The most distinctive residue at this site is a glutamate on a strand, an acid with leucine, valine and proline around it. A binder here has to satisfy a negative charge and cover greasy neighbors at the same time. The target is a coil-containing protein from an unclassified member of the Zobellviridae, a family of bacterial viruses.

Target sequence: MSTVYILNRTRLIGENLEMHTRSTQAVCTELDIAHREMMERVADEIGRLARKGAREIYTTPLASNGNGIVIHYDDDEGVPMECYYQISTRELISE

The glutamate is E82. Nearby lie L17, V79 and P80, and further along the site are the loop pair L62 and A63 and a strand running through Q86, I87, S88 and R90.

The binder is a nanobody, a single antibody domain that makes contact mostly through three loops, CDR1 to CDR3. Residues are counted straight along the chain, not by an antibody scheme.

Starting binder: QVQLQESGGGLVQTGGSLRLSCKASGRTSGLLKMAWSRQAPGKQREFVASIRWDGGSTYYSGSVKGRFTVSRDNAKETVYLQMNDLKPEDSAVYYCAALVLLISGGDFRLETYWGRGTQVTVSS

Predicted starting complex, target first:
């Protein structure tokens, strides 16, 4: 039995509190790798948001264990938005 | 498993004021944000106001900005909507919503919960 770490992204429309999209970004065999993947994708997403006209972009921890990050921003119309990255743990069943 | 209970709705004259409350109960330790929405008969539900639970930053729709104030009492796990200078077009069922982080085992879940609503009627 092996442990895997799954990086997920959830984008929400902040004003409506409705889940917009949730997708798996990576599946990793080591937690350190999952953290690196998370930080790289957070940085890429910040760049994408800035290119789309987002303002006031900042991050906060989603939880105290270091396994989640929230990107906060105002979109190009001033609407507050959030994008969530989180690492989940699963047991891989094989042989 | 978060339950939301709105209260404080009622009948009020144009120009009057009401204060709505929404109490969150159940698994609320992961509460991230609360919001108010409203729905008038035959119309789509529309956003009214929101508040982040840990800093208290607020956001308002243009139709209520300057007249409505959202606030919170973290100890009571309650959000409030102070509605001033009420107009007939503010008549609606007002709904409370909460965004909650749920942690179970090695999993994180983001869930949105809705209350059952409270009626606000503004007479001419």
């Amino acid at each position: 039995m092996s442990t895997v770490y799954i990086l997920n992204r959830t984008r929400l429309i902040g004003e409506n509190l409705e889940m917009h999209t949730r997708s798996t970004q990576a599946v990793c065999t080591e937690l350190d790798i999952a953290h690196r993947e998370m930080m790289e994708r957070v940085a890429d997403e910040i760049g994408r948001l800035a290119r789309k006209g987002a303002r006031e972009i900042y991050t906060t921890p989603l939880a105290s264990n270091g396994n989640g990050i929230v990107i906060h921003y105002d979109d190009d119309e001033g609407v507050p938005m959030e994008c969530y990255y989180q690492i989940s743990t699963r047991e891989l069943i094989s042989e | 498993q978060v339950q939301l209970q709105e209260s404080g709705g009622g009948l009020v004259q144009t120009g009057g004021s009401l204060r709505l409350s929404c109490k969150a109960s159940g698994r609320t330790s992961g509460l991230l944000k609360m919001a108010w929405s409203r729905q008038a008969p035959g119309k789509q539900r529309e956003f009214v106001a929101s508040i982040r639970w840990d800093g208290g930053s607020t956001y308002y729709s243009g139709s209520v900005k300057g007249r409505f104030t959202v606030s919170r009492d973290n100890a009571k796990e309650t959000v409030y909507l102070q509605m001033n200078d009420l107009k007939p077009e503010d008549s609606a069922v007002y709904y409370c919503a909460a965004l909650v982080l749920l942690i179970s085992g090695g999993d994180f879940r983001l869930e949105t919960y809705w209350g059952r609503g409270t009626q606000v009627t503004v007479s001419s």

In the starting model, the binder's K33 (CDR1) pairs with E82, while F108 (CDR3) covers L62, A63 and Q86. Everything below, structures and outcomes alike, is computed, and only experiments could confirm it. Each variant is compared with the parent, the best design so far.

## Variant 1: L99I + F108L

With L99I + F108L, the predicted association of this binder with the target seems to hold, and the parent stays. Both positions are in CDR3. I99 still sits against the target's L12, as L99 did. L108 gives up F108's contact with L62 but keeps A63 and Q86, and adds N67. Swapping one greasy side chain for another probably changes little, though the binder also shifts and K33 and T112 lose contacts with L17.

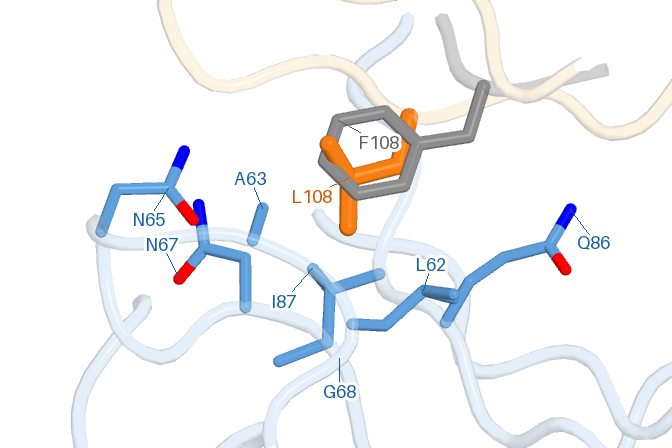
Close-up of F108L near the target's L62, A63, Q86 and I87, with the old side chain in gray, the new one in orange and target residues in blue. Only one of the repeated predictions is pictured each time, with dashes for its possible hydrogen bonds; the text goes by what most predictions agree on, which may be fewer bonds.

## Variant 2: K33L

If this binder is edited by K33L, it is predicted to bind the target far less strongly, so the mutation is dropped. In the parent, CDR1's K33 lies against L17 and forms a salt bridge with E82. With leucine there, the model no longer settles on a trustworthy placement. Leucine could suit L17, but it has no charge to offer E82, which is the likely problem.

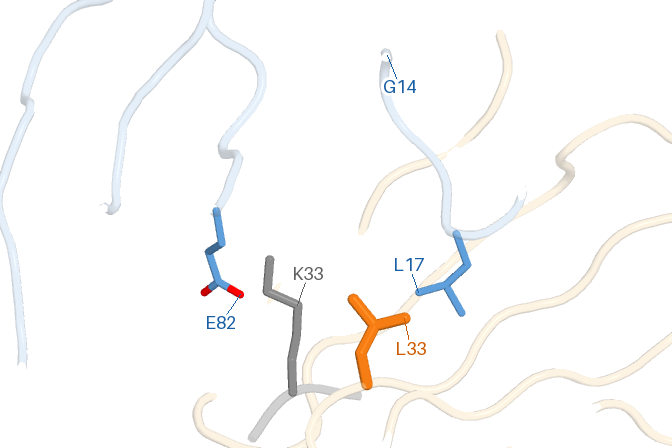
Close-up of K33L, with the target's L17 and E82.

## Variant 3: L101Y + F108S

If L101Y + F108S goes ahead, the parent is predicted to be outperformed as a binder of the target, and both mutations carry forward. In CDR3, Y101 keeps L101's contact with L62 and reaches A63 as well. S108 gives up F108's greasy contacts, and its side chain hydrogen-bonds to Q86 and to the backbone of I87. A larger ring by the loop and a small polar group by the strand both look plausible, but the pair was tested together, so neither earns the credit alone.

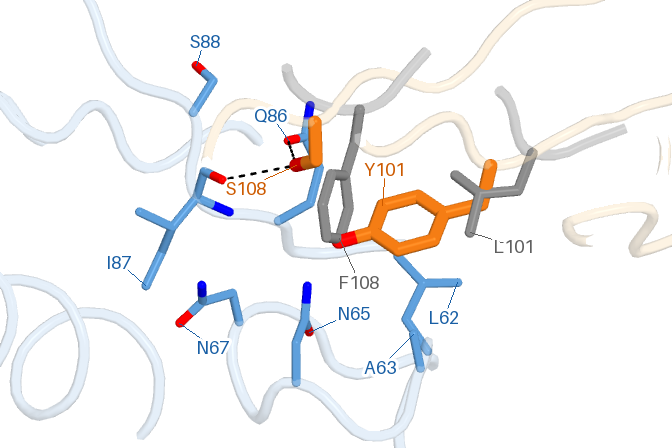
Close-up of L101Y and F108S, with the target's L62, A63, Q86 and I87.

## Variant 4: L32S + S108G

With L32S + S108G, the predicted association seems to deteriorate, and the parent stays. L32 (CDR1) touches the target's L62 and Y84, whereas S32 has no lasting contact. G108 keeps only a backbone hydrogen bond to Q86, having no side chain to replace the serine's bonds. Lost greasy contact and lost polar contact may both contribute; this pair can't separate them.

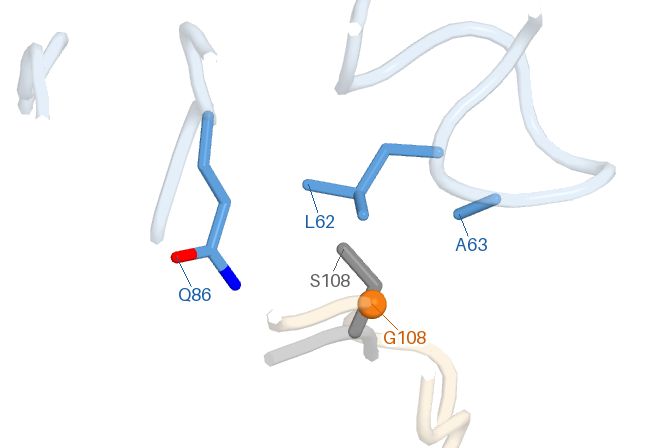
Close-up of S108G, the old binder laid onto the new pose, with the target's L62, A63 and Q86.

## Variant 5: S104D

If this binder is edited by S104D, it is predicted to bind the target more strongly, and D104 joins the parent. The contacts don't say why. This CDR3 position has no steady contact with the target as serine, and none as aspartate.

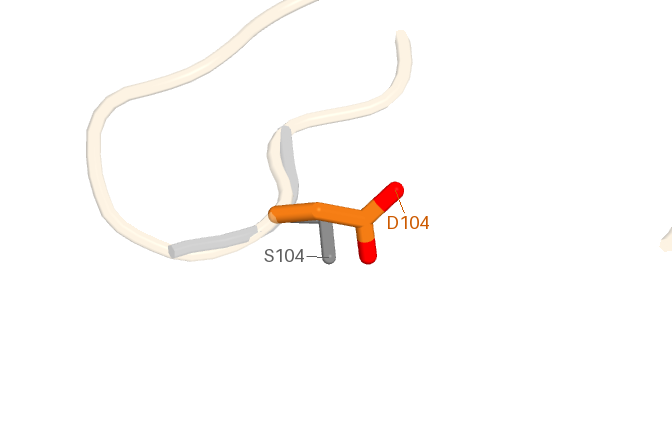
Close-up of S104D, with no target residue near enough to be drawn.

## Variant 6: Y59L

If Y59L goes ahead, the parent is predicted to be matched as a binder of the target, so it keeps its tyrosine. Y59, in CDR2, rests on V79 and P80. L59 does the same and also touches E15. For a greasy patch like this one, an aliphatic side chain appears to serve as well as an aromatic one.

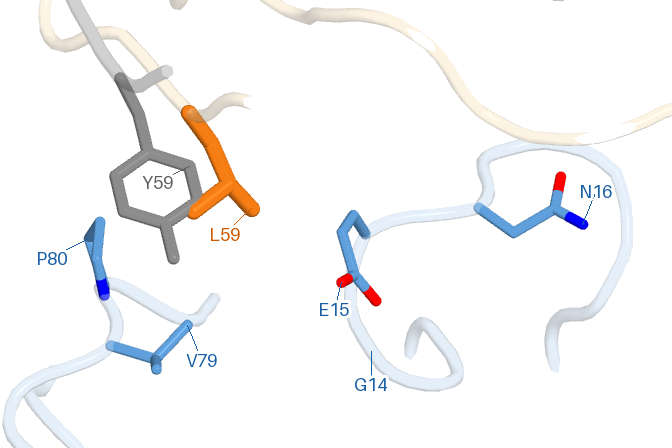
Close-up of Y59L, with the target's E15, V79 and P80.

## Variant 7: S108P

With S108P, the predicted association seems to deteriorate, and S108 stays. The parent's serine side chain bonds to Q86 and to the backbone of I87. P108 instead lies against L62 and A63, with a backbone hydrogen bond to Q86. The new greasy contacts apparently don't make up for the serine's polar ones, although the whole binder also shifts, which blurs the comparison.

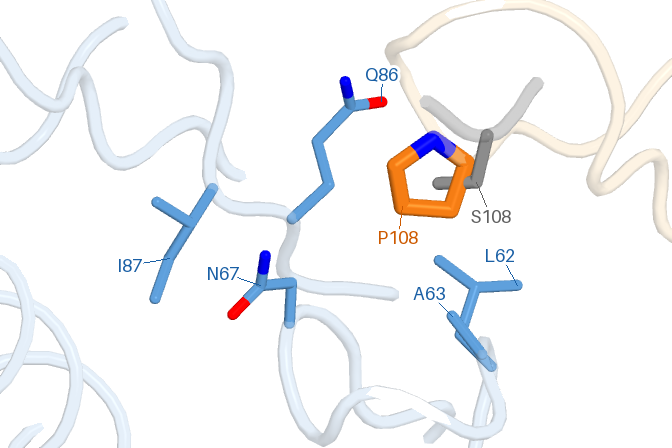
Close-up of S108P, the old binder laid onto the new pose, with the target's L62, A63, Q86 and I87.

## Variant 8: A97R

If this binder is edited by A97R, it is predicted to bind the target less strongly, so alanine remains. A97, in CDR3, only grazes L17. R97 makes fuller contact with that leucine, yet the ranking drops. A long, charged side chain is a poor chemical match for a greasy one, which may be why more contact doesn't help.

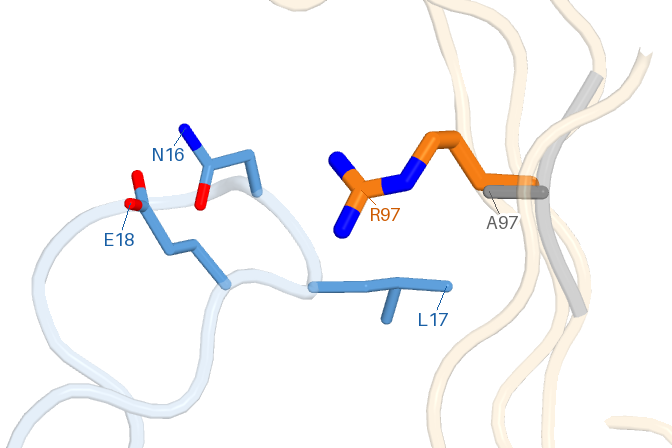
Close-up of A97R, with the target's N16, L17 and E18.

## Variant 9: Y101Q

If Y101Q goes ahead, the parent is predicted to remain the better binder of the target. The parent's Y101 covers L62 and A63. Q101 still touches L62 and hydrogen-bonds to its backbone, but loses A63. Glutamine is polar and has no ring, so it probably covers this greasy loop less well. The binder also shifts, and L32 and A35 lose contacts of their own.

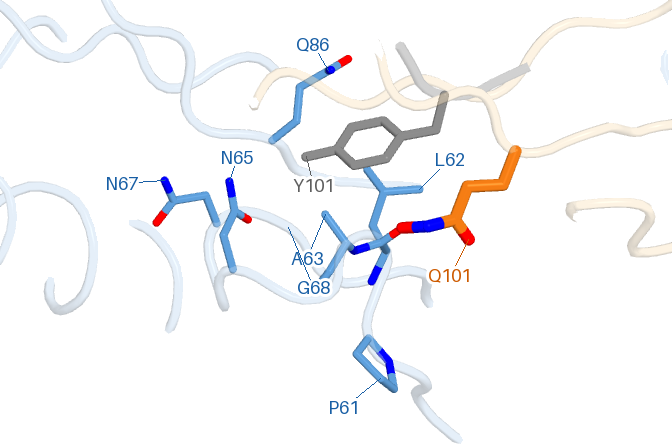
Close-up of Y101Q, with the target's L62, A63 and Q86.

## Variant 10: K33G

With K33G, the predicted association seems to deteriorate badly, and the lysine stays. K33 is the CDR1 residue that touches L17 and pairs with E82. Glycine has no side chain to do either, and the model again fails to place the binder convincingly. Together with K33L, this suggests that the positive charge matters here, not just the bulk.

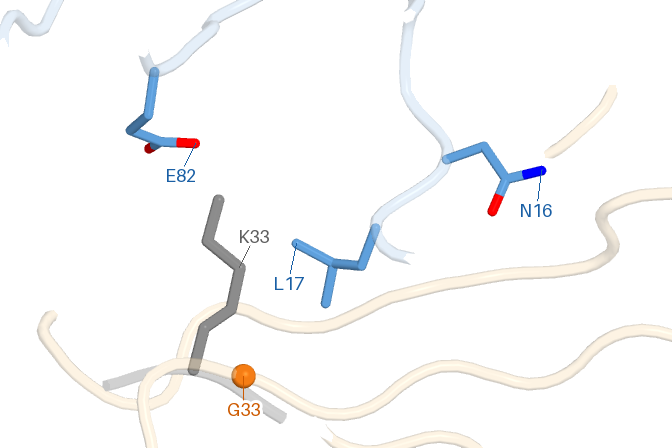
Close-up of K33G, with the target's L17 and E82.

## Variant 11: Y101W

If this binder is edited by Y101W, it is predicted to bind the target less strongly, so Y101 is kept. W101 holds on to L62 and gains Q86, but gives up the parent's contact with A63. Tryptophan is greasy and aromatic too, so its extra size may be what fits poorly in this part of CDR3. Nearby, D107 also loses its contacts with S88 and T89.

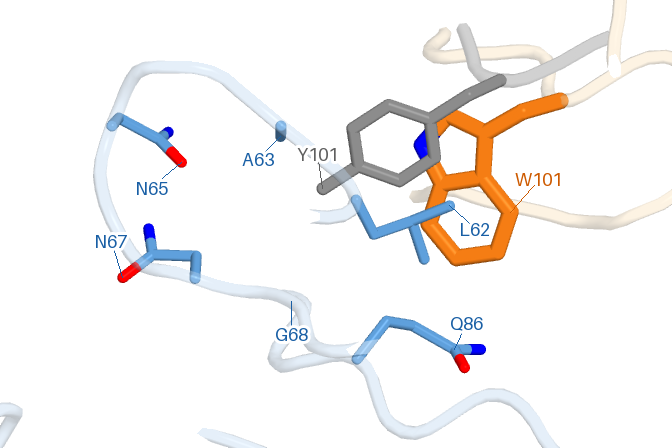
Close-up of Y101W, with the target's L62, A63 and Q86.

## Variant 12: Y59F

If Y59F goes ahead, the parent is predicted to be matched as a binder of the target, and it stays as it was. F59 keeps Y59's contacts with V79 and P80 and adds E15, just as L59 did. Phenylalanine is tyrosine without the hydroxyl, so that group seems dispensable in this CDR2 position.

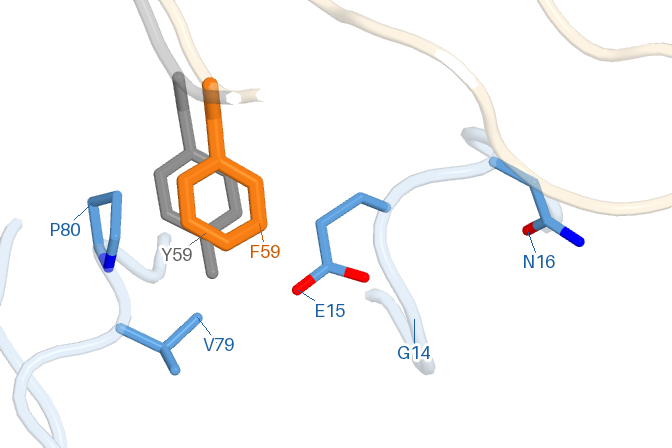
Close-up of Y59F, with the target's E15, V79 and P80.

## Variant 13: G55D

With G55D, the predicted association seems to improve, and D55 enters the parent. G55, in CDR2, has no steady contact with the target, and D55 merely brushes Y58. Other binder residues change more: S37 and F47 gain hydrogen bonds to N16 and R52 gains one to H72, while S108 loses its bond to Q86. The direct contact is too slight to explain the gain.

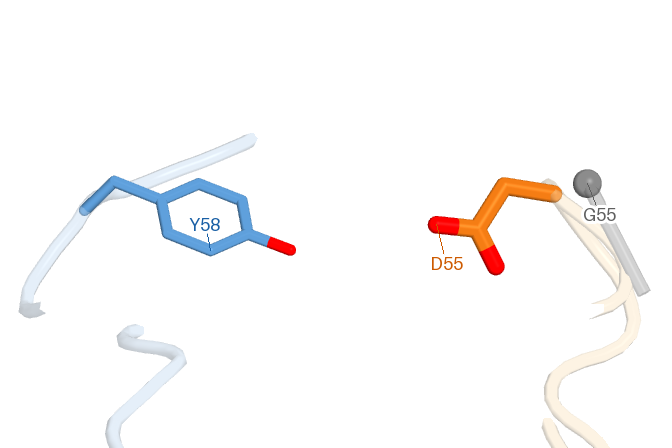
Close-up of G55D, with the target's Y58.

## Variant 14: D107Y

If this binder is edited by D107Y, it is predicted to bind the target more strongly, and Y107 is carried forward. The parent's D107, in CDR3, forms a salt bridge with R90. Y107 trades that charge pairing for contact between its ring and the same arginine. Aromatic rings often sit well against arginine, which may be enough here. S108 also recovers its hydrogen bond to Q86.

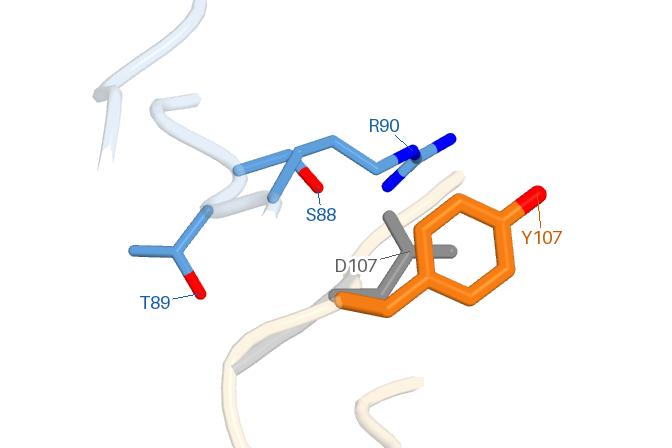
Close-up of D107Y, with the target's S88, T89 and R90.

## Variant 15: I103Q

If I103Q goes ahead, the parent is predicted to be matched as a binder of the target, so isoleucine stays. I103, in CDR3, makes only glancing contact with N65. Q103 is just as marginal, grazing N65 and A63. With so little touching the target, a change from greasy to polar probably has little to act on.

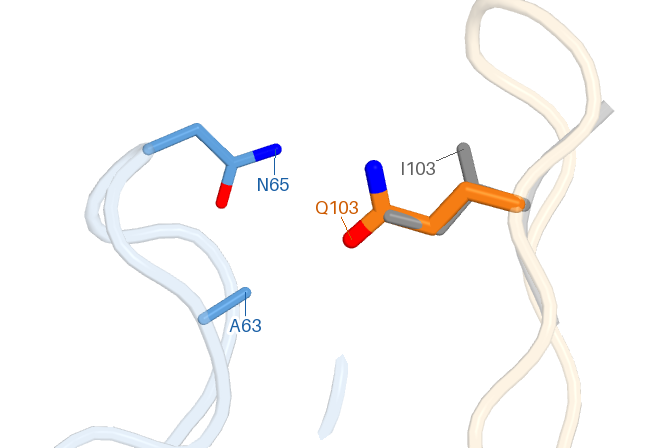
Close-up of I103Q, with the target's A63 and N65.

## Variant 16: D54T

With D54T, the predicted association seems to deteriorate, and D54 stays. This CDR2 aspartate lies at the edge of contact with H72, while T54 has no steady contact at all. Losing the negative charge beside a histidine may hurt. R52 also drops its hydrogen bond to H72 and pairs with E82 instead, which evidently doesn't rescue the ranking.

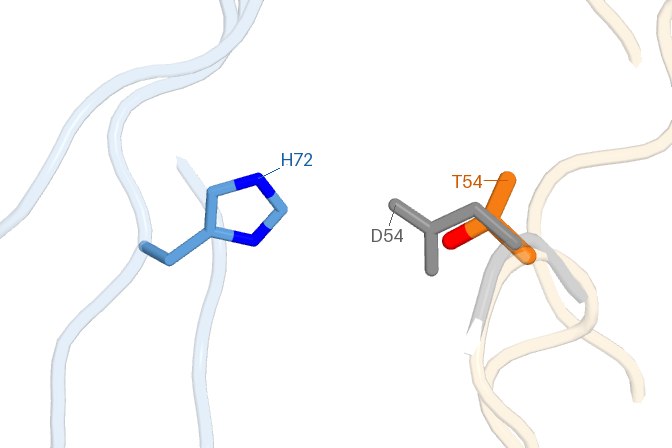
Close-up of D54T, with the target's H72.

## Variant 17: S108R

If this binder is edited by S108R, it is predicted to bind the target less strongly, so serine is retained. R108 keeps backbone hydrogen bonds to Q86 and S88, but the serine side chain's bonds to Q86 and to the backbone of I87 are gone. Arginine is much larger, and probably can't take over the small serine's role.

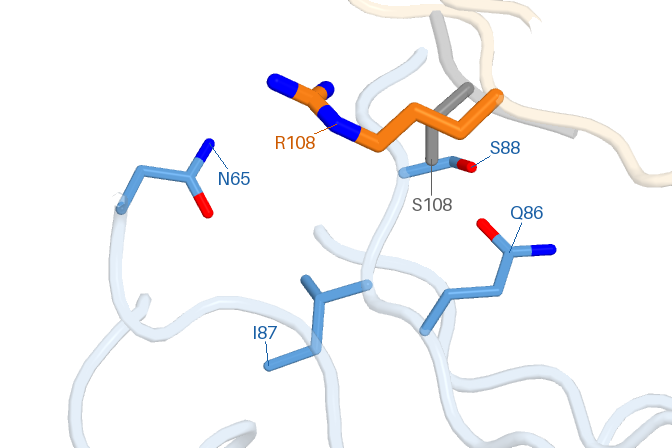
Close-up of S108R, with the target's Q86, I87 and S88.

## Variant 18: L32W

If L32W goes ahead, the parent is predicted to remain by far the better binder of the target. L32, in CDR1, nestles against L62 and Y84. With W32, no reliable placement emerges. Tryptophan is also greasy, so its bulk is the likelier problem.

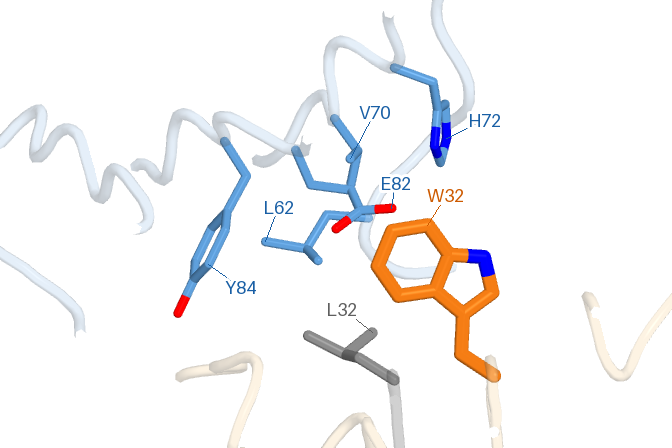
Close-up of L32W, with the target's L62, E82 and Y84.

## What this target wants from a binder

The best design overall is the parent left standing after D107Y. It carries G55D, L101Y, S104D, D107Y and F108S, and is predicted to bind far more strongly than the starting nanobody.

Final binder: QVQLQESGGGLVQTGGSLRLSCKASGRTSGLLKMAWSRQAPGKQREFVASIRWDDGSTYYSGSVKGRFTVSRDNAKETVYLQMNDLKPEDSAVYYCAALVYLIDGGYSRLETYWGRGTQVTVSS

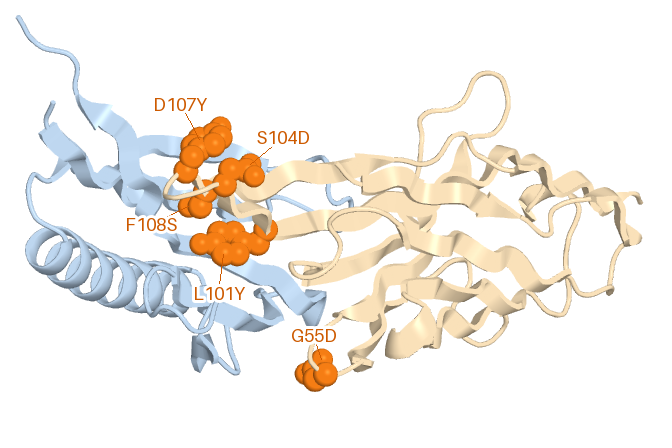
The whole final complex, with the target in pale blue, the binder in pale orange and the side chains that differ from the start as orange spheres.

The predictions favor a lysine at 33, where it can touch L17 and pair with E82; neither leucine nor glycine stands in for it. At 101, facing L62 and A63, they favor tyrosine over glutamine or tryptophan. At 108, along the Q86 to S88 strand, they favor serine, with its small hydrogen-bonding side chain, over proline or arginine. The support for Y101 and S108 over the original leucine and phenylalanine comes from a joint change, so their separate shares are unknown.

At 107, a tyrosine against R90 is preferred to an aspartate. At 59, by V79 and P80, tyrosine, leucine and phenylalanine rank alike, so greasy bulk seems to be enough. Leucine suits 32, beside L62 and Y84, and tryptophan is best avoided there. Serine at 32 looks doubtful, but it was tried only alongside S108G.

At the edges, the predictions favor keeping D54 near H72 and a small alanine at 97 by L17. Position 103 tolerates either isoleucine or glutamine. Aspartates at 55 and 104 are also favored, though their contacts don't show why, so they are weaker guides for a new design than the lysine that answers E82.